# Fitting a minibinder to integration host factor subunit alpha

How does a small protein cover a greasy surface bordered by charges? On integration host factor subunit alpha, part of a bacterial DNA-bending protein, the site combines nonpolar helix faces, aromatic rings, a strand edge and a rim of lysines, arginines and glutamates.

The target sequence: MALTKTELTERLAERTMLDNKAAHEALENILEIMKVTLESGEDVMISGFGKFCVNEKKARKGRNPATGSSMTLPKRRVVTFKCAGKLRDRINGAEQC

The starting 67-residue binder: EEYLYLDAETGALYWVRGGEPALPMISPGLSPEENAFIAREFRRILMEIAKDPEKRRRFRRMVINDQ

In silico complex, binder last:
């Protein structure tokens, strides 16, 4: 069964005794804080869980294969995730994750 | 170096900037202690879902590729 924001909201409400609306707002705020931090180019670490690492790729020249024209590939941001502890090396990715 | 840190022992969620921790406002109208409690319980939820690789992957997508 796939994890959803609804499931996280329900778990948070149960543990904190917030009503469902307040728990949903809290969840969205936590996620937003994480996203804004990553968008600023800074890592997010959750102790015991893992670390979202931000790496920036430089803009590069590319070539349109249909026309042969040069084009500039934009600078981009890549976020990777590293699990904490020994768990991280054995559970990354899908269900071999 | 700047990063957002969730302290495993206290459960506090804060931004570390130039070595100065700052508590983020998670829920307006709640005290800093109540916001710390929310962050701590959220981390506990994450530790439970991390045991399931599918749920861990879905949470990562909420943060990285949320639609």
């Amino acid at each position: 069964m796939a994890l959803t924001k609804t499931e996280l909201t329900e778990r948070l409400a149960e543990r904190t005794m917030l009503d469902n609306k307040a728990a949903h707002e809290a969840l969205e705020n936590i996620l937003e804080i994480m996203k804004v931090t990553l968008e600023s180019g800074e890592d997010v670490m959750i102790s015991g869980f893992g670390k979202f690492c931000v790496n920036e790729k430089k803009a590069r020249k590319g070539r349109n294969p249909a026309t042969g024209s040069s084009m500039t590939l934009p600078k981009r941001r890549v976020v990777t995730f590293k699990c904490a502890g020994k768990l991280r090396d054995r559970i990354n990715g899908a269900e071999q994750c | 170096e700047e990063y957002l840190y969730l302290d495993a022992e206290t459960g506090a969620l804060y931004w570390v900037r130039g070595g100065e921790p700052a508590l983020p406002m998670i829920s307006p109208g709640l005290s800093p202690e109540e916001n710390a409690f929310i962050a701590r319980e959220f981390r506990r939820i994450l530790m439970e879902i991390a045991k399931d690789p599918e749920k861990r992957r879905r949470f990562r997508r909420m943060v990285i590729n949320d639609q």

A script chooses the substitutions, and each variant is compared with the baseline, the best design so far. All structures and binding outcomes here are computed predictions, with nothing measured. Substitutions always refer to the binder, and target residues are labelled as such.

## 1. p.Leu4Thr and p.Pro53Phe

The prediction flags p.Leu4Thr with p.Pro53Phe for a possible large affinity loss. Leu4, in the first strand, pairs backbones with target Asp43 and Met45 and nestles against target Ile33, Met34, Thr37 and Val44. The variant cannot be placed reliably. Threonine may underfill that patch, although replacing Pro53, which has no steady target contact, could also disturb the second helix.

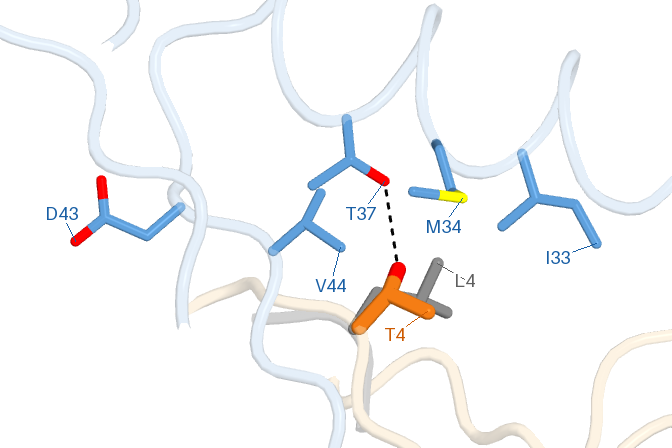
The p.Leu4Thr site, with the old side chain gray, the new one orange, and target residues including Ile33, Met34 and Val44 blue. Each close-up shows one of several predicted models, with close polar atoms joined by dashes; a bond that most other predictions lack is treated as absent in the text.

## 2. p.Asp52Asn, p.Phe59Asn and p.Arg60Trp

With p.Asp52Asn, p.Phe59Asn and p.Arg60Trp built in, the binder is predicted to be a far looser partner. In the second helix, Phe59 lies against target Leu31, Phe49 and Phe52, and Arg60 against target Phe52 and Phe81. No dependable complex emerges. Putting polar asparagine among those rings is a plausible cause, though it is not tested alone.

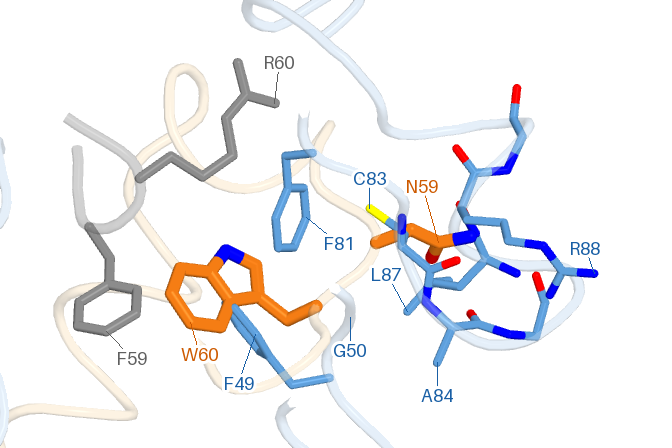
The p.Arg60Trp and p.Phe59Asn substitutions, overlaid on the earlier pose near target Phe49, Phe81 and Leu87.

## 3. p.Glu2Gln, p.Ile38Val and p.Asp66Glu

The p.Glu2Gln, p.Ile38Val and p.Asp66Glu variant roughly keeps its predicted affinity. Gln2 removes a like-charge pairing with target Glu42, while Val38 holds target Leu12 but loses target Leu18. Glu66 keeps the salt bridge to target Lys35, drops that to target Lys5 and approaches the negative target Glu32. Gains and losses may cancel, and the baseline stays.

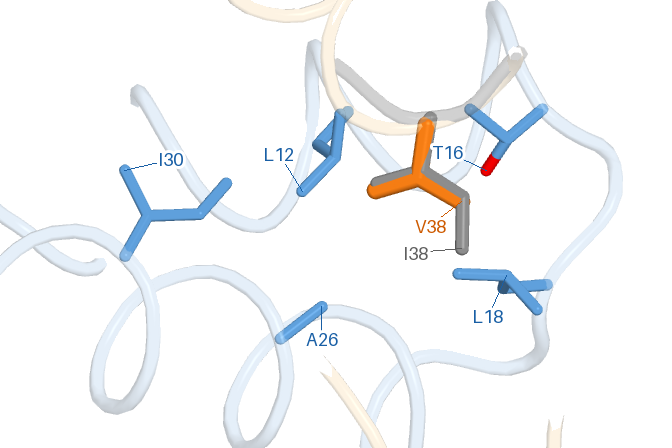
The p.Ile38Val site beside target Leu12, Thr16 and Leu18.

## 4. p.Met47Tyr and p.Arg56Thr

Computed for p.Met47Tyr with p.Arg56Thr: essentially unaltered binding. In the first helix, Tyr47 trades packing against target Gly48 and Phe49 for a hydrogen bond to target Arg90. Arg56 leans on target Phe49 and Ile91, whereas threonine only grazes target Phe49 and Phe81. These contacts appear negotiable, but neither substitution is kept.

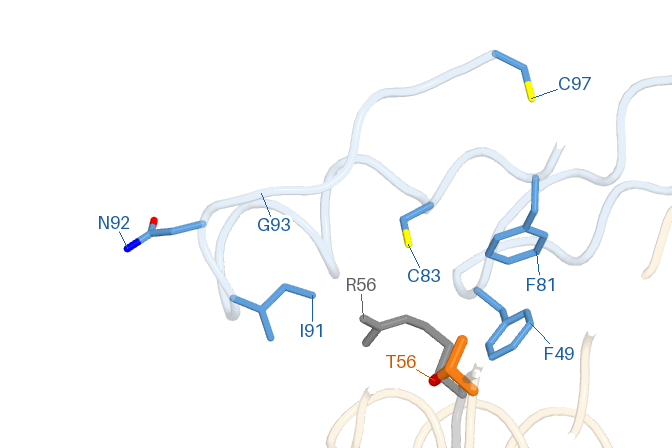
The p.Arg56Thr site with target Phe49, Phe81 and Ile91.

## 5. p.Ile26Glu, p.Phe42Tyr and p.Leu46Lys

Combining p.Ile26Glu, p.Phe42Tyr and p.Leu46Lys is predicted to be a major setback. Loop residue Ile26 covers target Ala26 and Ile30. In the first helix, Phe42 meets target Leu27 and Ile30, and Leu46 meets target Ile46 and Phe49. The variant has no convincing placement, plausibly because burying charges against nonpolar partners is costly.

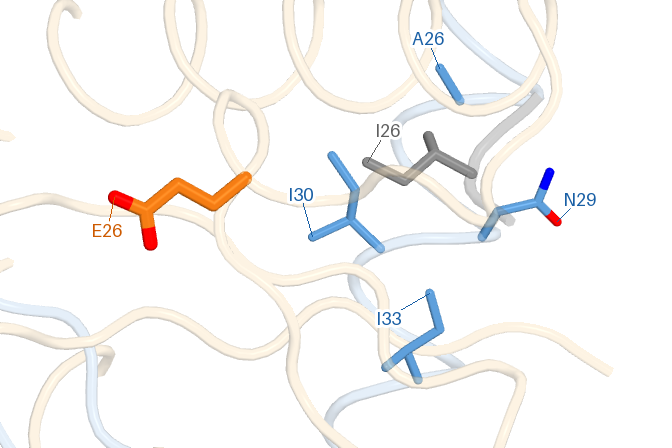
The p.Ile26Glu substitution, overlaid on the earlier pose beside target Ala26, Asn29 and Ile30.

## 6. p.Arg57Tyr, p.Arg58Leu and p.Arg60Lys

The expected effect of p.Arg57Tyr, p.Arg58Leu and p.Arg60Lys is much weaker binding. Arg57 has no steady partner, Arg58 touches target Leu3, and Arg60 rests on target Phe52 and Phe81. The docking becomes uncertain. Lysine retains the charge but lacks arginine's flat tip, which may matter against rings, though the other substitutions could contribute.

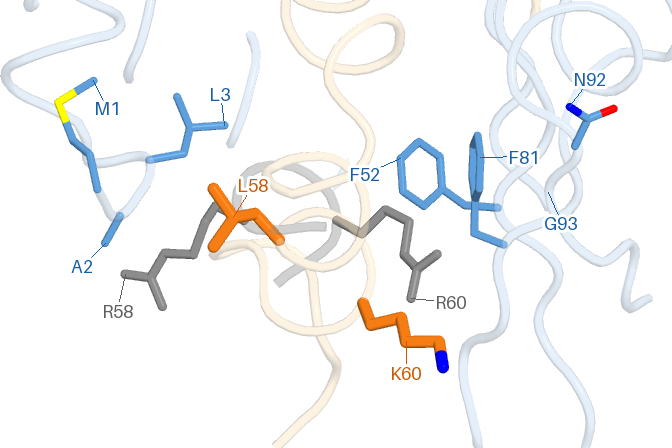
The p.Arg58Leu and p.Arg60Lys sites with target Leu3, Phe52 and Phe81.

## 7. p.Pro24Val and p.Ser27Leu

The prediction flags p.Pro24Val with p.Ser27Leu for a possible affinity gain. Both original loop residues merely brush the target. Val24 now settles on target Ile33, as does the binder's Leu13, and Leu27 reaches target Leu18, Glu25 and Ala26. Fuller nonpolar coverage of this target helix probably helps. The pair enters the baseline.

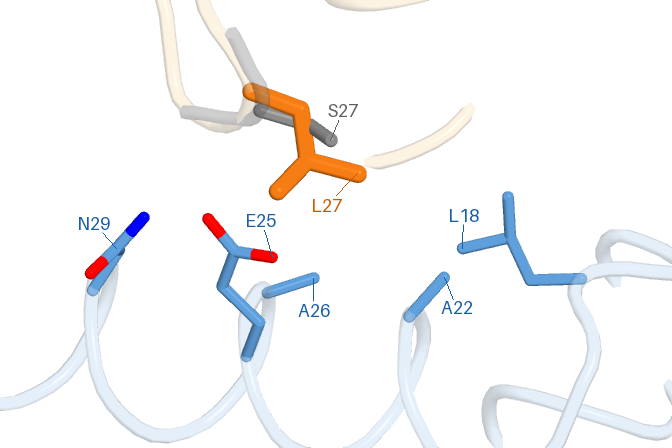
The p.Ser27Leu site with target Leu18, Glu25 and Ala26.

## 8. p.Trp15Tyr, p.Ile26Ser and p.Ile49Leu

If p.Trp15Tyr, p.Ile26Ser and p.Ile49Leu are introduced, the target is expected to find the binder a far looser partner. Trp15 normally touches target Thr37, and Ile49 target Leu3, but no trustworthy arrangement remains. Their replacements are fairly conservative, so suspicion falls on small, polar Ser26, a poor cover for target Ala26 and Ile30.

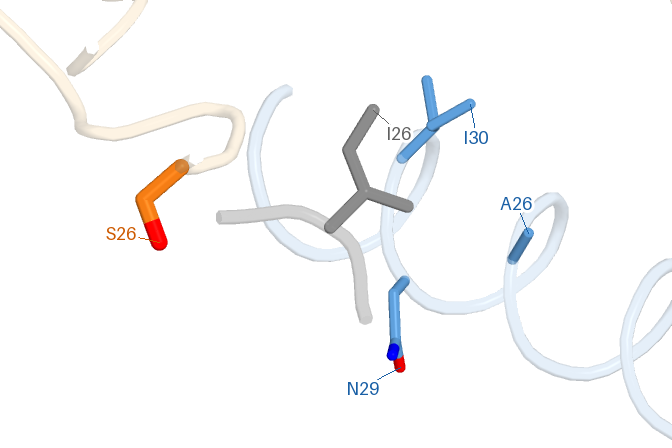
The p.Ile26Ser substitution, overlaid on the earlier pose near target Ala26, Asn29 and Ile30.

## 9. p.Tyr3His and p.Val63Tyr

The p.Tyr3His and p.Val63Tyr variant loses predicted affinity. His3 preserves contact with target Asp43 and Met45. Tyr63 keeps valine's partners, target Met34 and Phe52, and adds target Lys35 and Leu38. However, Arg56, Phe59 and Arg60 each give up some packing, suggesting that the bulky ring nudges the second helix out of place.

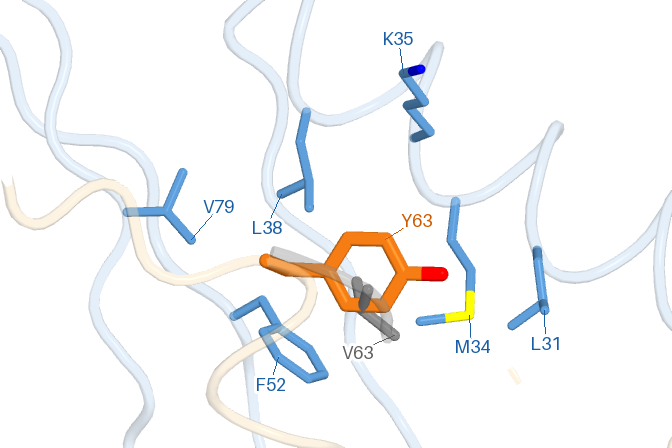
The p.Val63Tyr site among target Met34, Lys35, Leu38 and Phe52.

## 10. p.Tyr5Phe and p.Phe42Val

Computed for p.Tyr5Phe with p.Phe42Val: about the same binding. Phe5 still lies on target Met45 and Ser47, so the hydroxyl seems dispensable. Val42 retains target Ile30 and exchanges target Leu27 for target Leu12, suggesting that a smaller hydrophobic residue can serve here. Neither is carried forward.

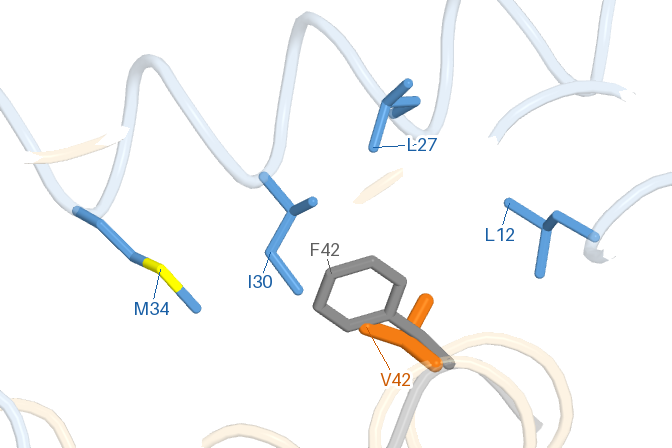
The p.Phe42Val site with target Leu12, Leu27 and Ile30.

## 11. p.Glu41Arg, p.Arg43Met and p.Leu46Phe

Together, p.Glu41Arg, p.Arg43Met and p.Leu46Phe are a large predicted setback. Arg41 hydrogen-bonds to the backbone of target Arg15 but forfeits glutamate's salt bridge to it. Met43 swaps a hydrogen bond to the target Ser47 backbone for contact with target Ile46, while Phe46 keeps leucine's partners. The lost polar interactions may be responsible, as may the added bulk.

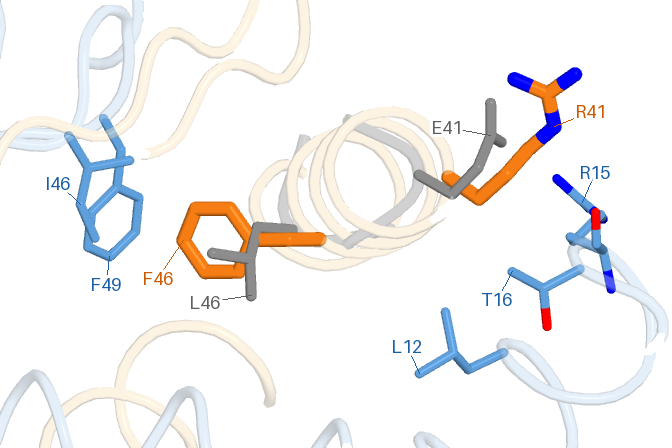
The p.Glu41Arg and p.Leu46Phe sites with target Arg15, Ile46 and Phe49.

## 12. p.Met62Leu and p.Val63Asp

The expected effect of p.Met62Leu with p.Val63Asp is far weaker binding. Flexible Met62 stretches across target Leu3, Thr4, Lys5 and Leu8, and branched leucine may fit less well. Aspartate would also press a charge against target Met34 and Phe52. Either could explain why no reliable complex appears.

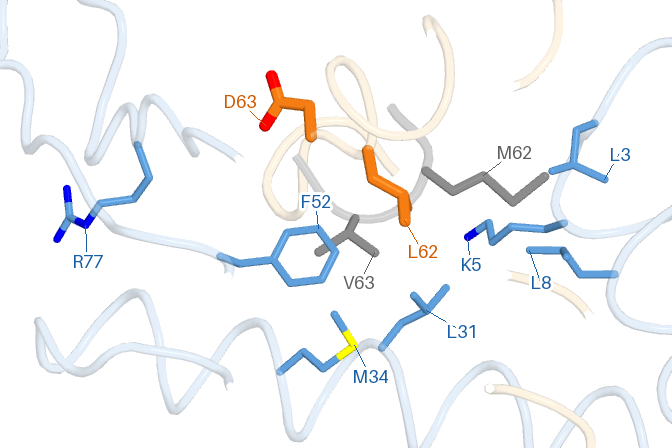
The p.Met62Leu and p.Val63Asp sites with target Leu3, Leu8, Met34 and Phe52.

## 13. p.Ala8Val, p.Leu27Thr and p.Glu41Met

The prediction flags p.Ala8Val, p.Leu27Thr and p.Glu41Met for a possible steep affinity loss. The binder's position becomes unclear. Ala8 only skims target Ser47, so likelier causes are shortening Leu27, which reaches target Leu18, and removing the charge that pairs Glu41 with target Arg15.

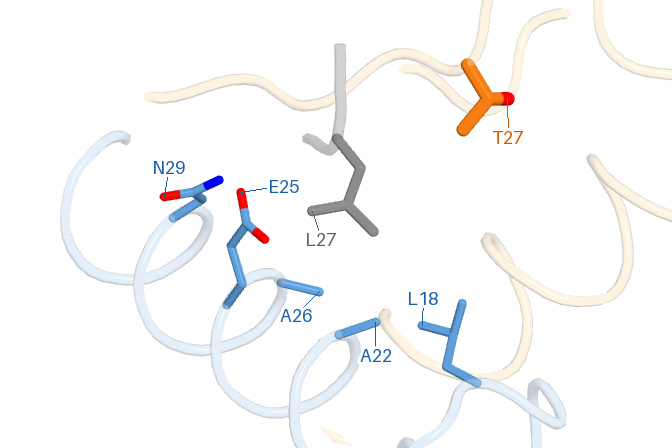
The p.Leu27Thr substitution, overlaid on the earlier pose near target Leu18, Glu25 and Ala26.

## 14. p.Tyr5Leu and p.Ile64Ala

With p.Tyr5Leu and p.Ile64Ala built in, the binder is predicted to be a tighter partner. Leu5 keeps target Met45 but not Ser47, and Ala64 keeps target Val79 but not Phe52. The Leu6 backbone gains a hydrogen bond to target Ser47, while Asp66 loses its salt bridge to target Lys5. The contacts do not clearly explain the gain. Both substitutions join the baseline.

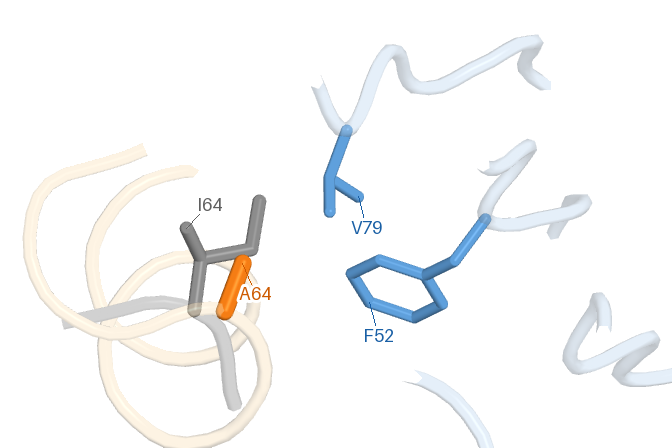
The p.Ile64Ala site beside target Phe52 and Val79.

## 15. p.Glu34Met, p.Phe37Arg and p.Lys55Arg

The p.Glu34Met, p.Phe37Arg and p.Lys55Arg variant gains predicted affinity. In the first helix, Met34 reaches target Thr16 and Leu18, where glutamate has no steady contact, and Arg37 adds a hydrogen bond to the target Arg15 backbone. In the second, Arg55 keeps the salt bridge to target Glu7 and adds a hydrogen bond to the target Met1 backbone. Any of these may help, and all are carried forward.

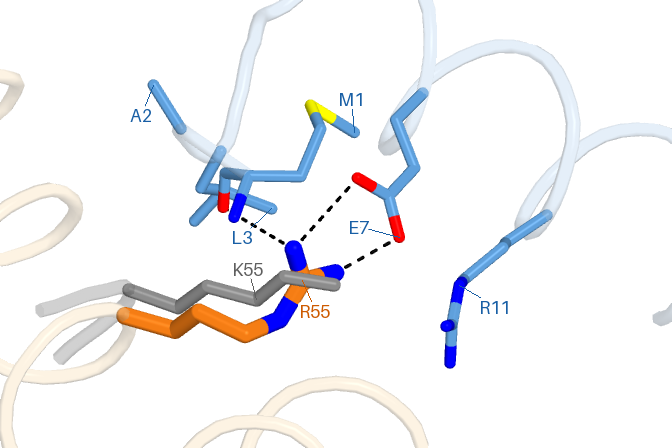
The p.Lys55Arg site with target Met1, Leu3, Glu7 and Arg11.

## 16. p.Ile26Ala and p.Phe42Leu

Computed for p.Ile26Ala with p.Phe42Leu: much weaker binding. Both original side chains cover target Ile30, and shrinking them together leaves no credible docking. Since position 42 tolerates valine in variant 10, losing Ile26 is the likelier cause.

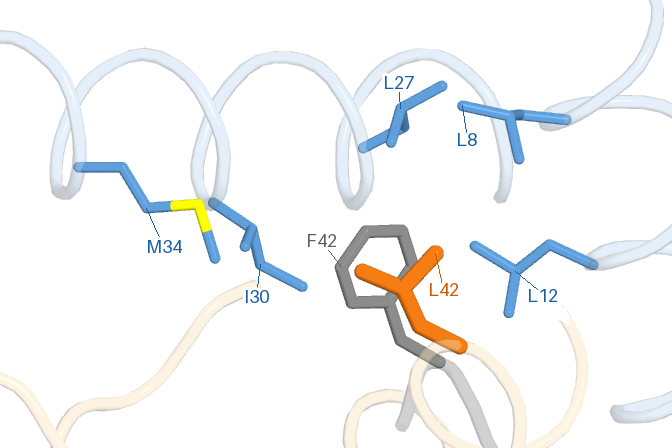
The p.Phe42Leu site among target Leu12, Leu27 and Ile30.

## 17. p.Arg37Gln and p.Val63Tyr

Pairing p.Arg37Gln with p.Val63Tyr is predicted to be a severe setback. Gln37 loses the hydrogen bond to target Arg15, and Tyr63 contacts target Leu31 and Phe52 but leaves target Met34. Arg55 and Met62 slip off target Leu3, and Arg60 off target Phe52, again suggesting that tyrosine unsettles the second helix. The baseline stands.

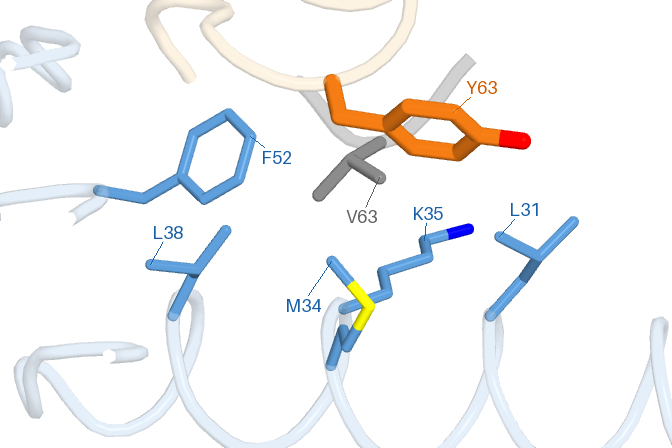
The p.Val63Tyr site with target Leu31, Met34 and Phe52.

## What this target wants

The best design is variant 15, predicted to bind far better than the start, with a confidently modelled interface. It carries p.Tyr5Leu, p.Pro24Val, p.Ser27Leu, p.Glu34Met, p.Phe37Arg, p.Lys55Arg and p.Ile64Ala.

Its sequence: EEYLLLDAETGALYWVRGGEPALVMILPGLSPEMNARIAREFRRILMEIAKDPERRRRFRRMVANDQ

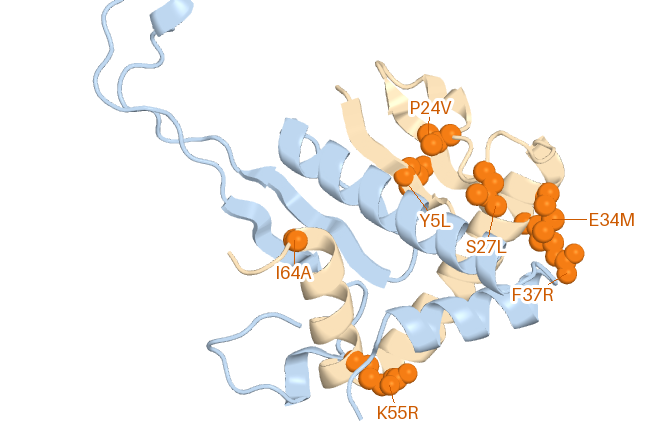
The final complex, with the target pale blue, the binder pale orange and side chains that differ from the start as orange spheres.

Every variant changes several residues, so lessons about single positions remain inferences. The predictions favor a broad nonpolar grip: Leu4 and Leu6 on the strand that pairs with the target's, Val24, Ile26 and Leu27 in the loop, and Met34, Leu46, Phe59, Met62 and a compact Val63 on the helices. Smaller hydrophobic residues are acceptable at positions 5 and 64, and valine at 42.

Around the rim, they favor Glu41 opposite target Arg15, Arg60 against the target's phenylalanines, and arginines at 37 and 55 that reach the target's backbone. They disfavor shrinking Ile26, removing the negative charge at 41, crowding position 63 with a ring, and putting polar or charged side chains at 4, 26, 46, 59 or 63.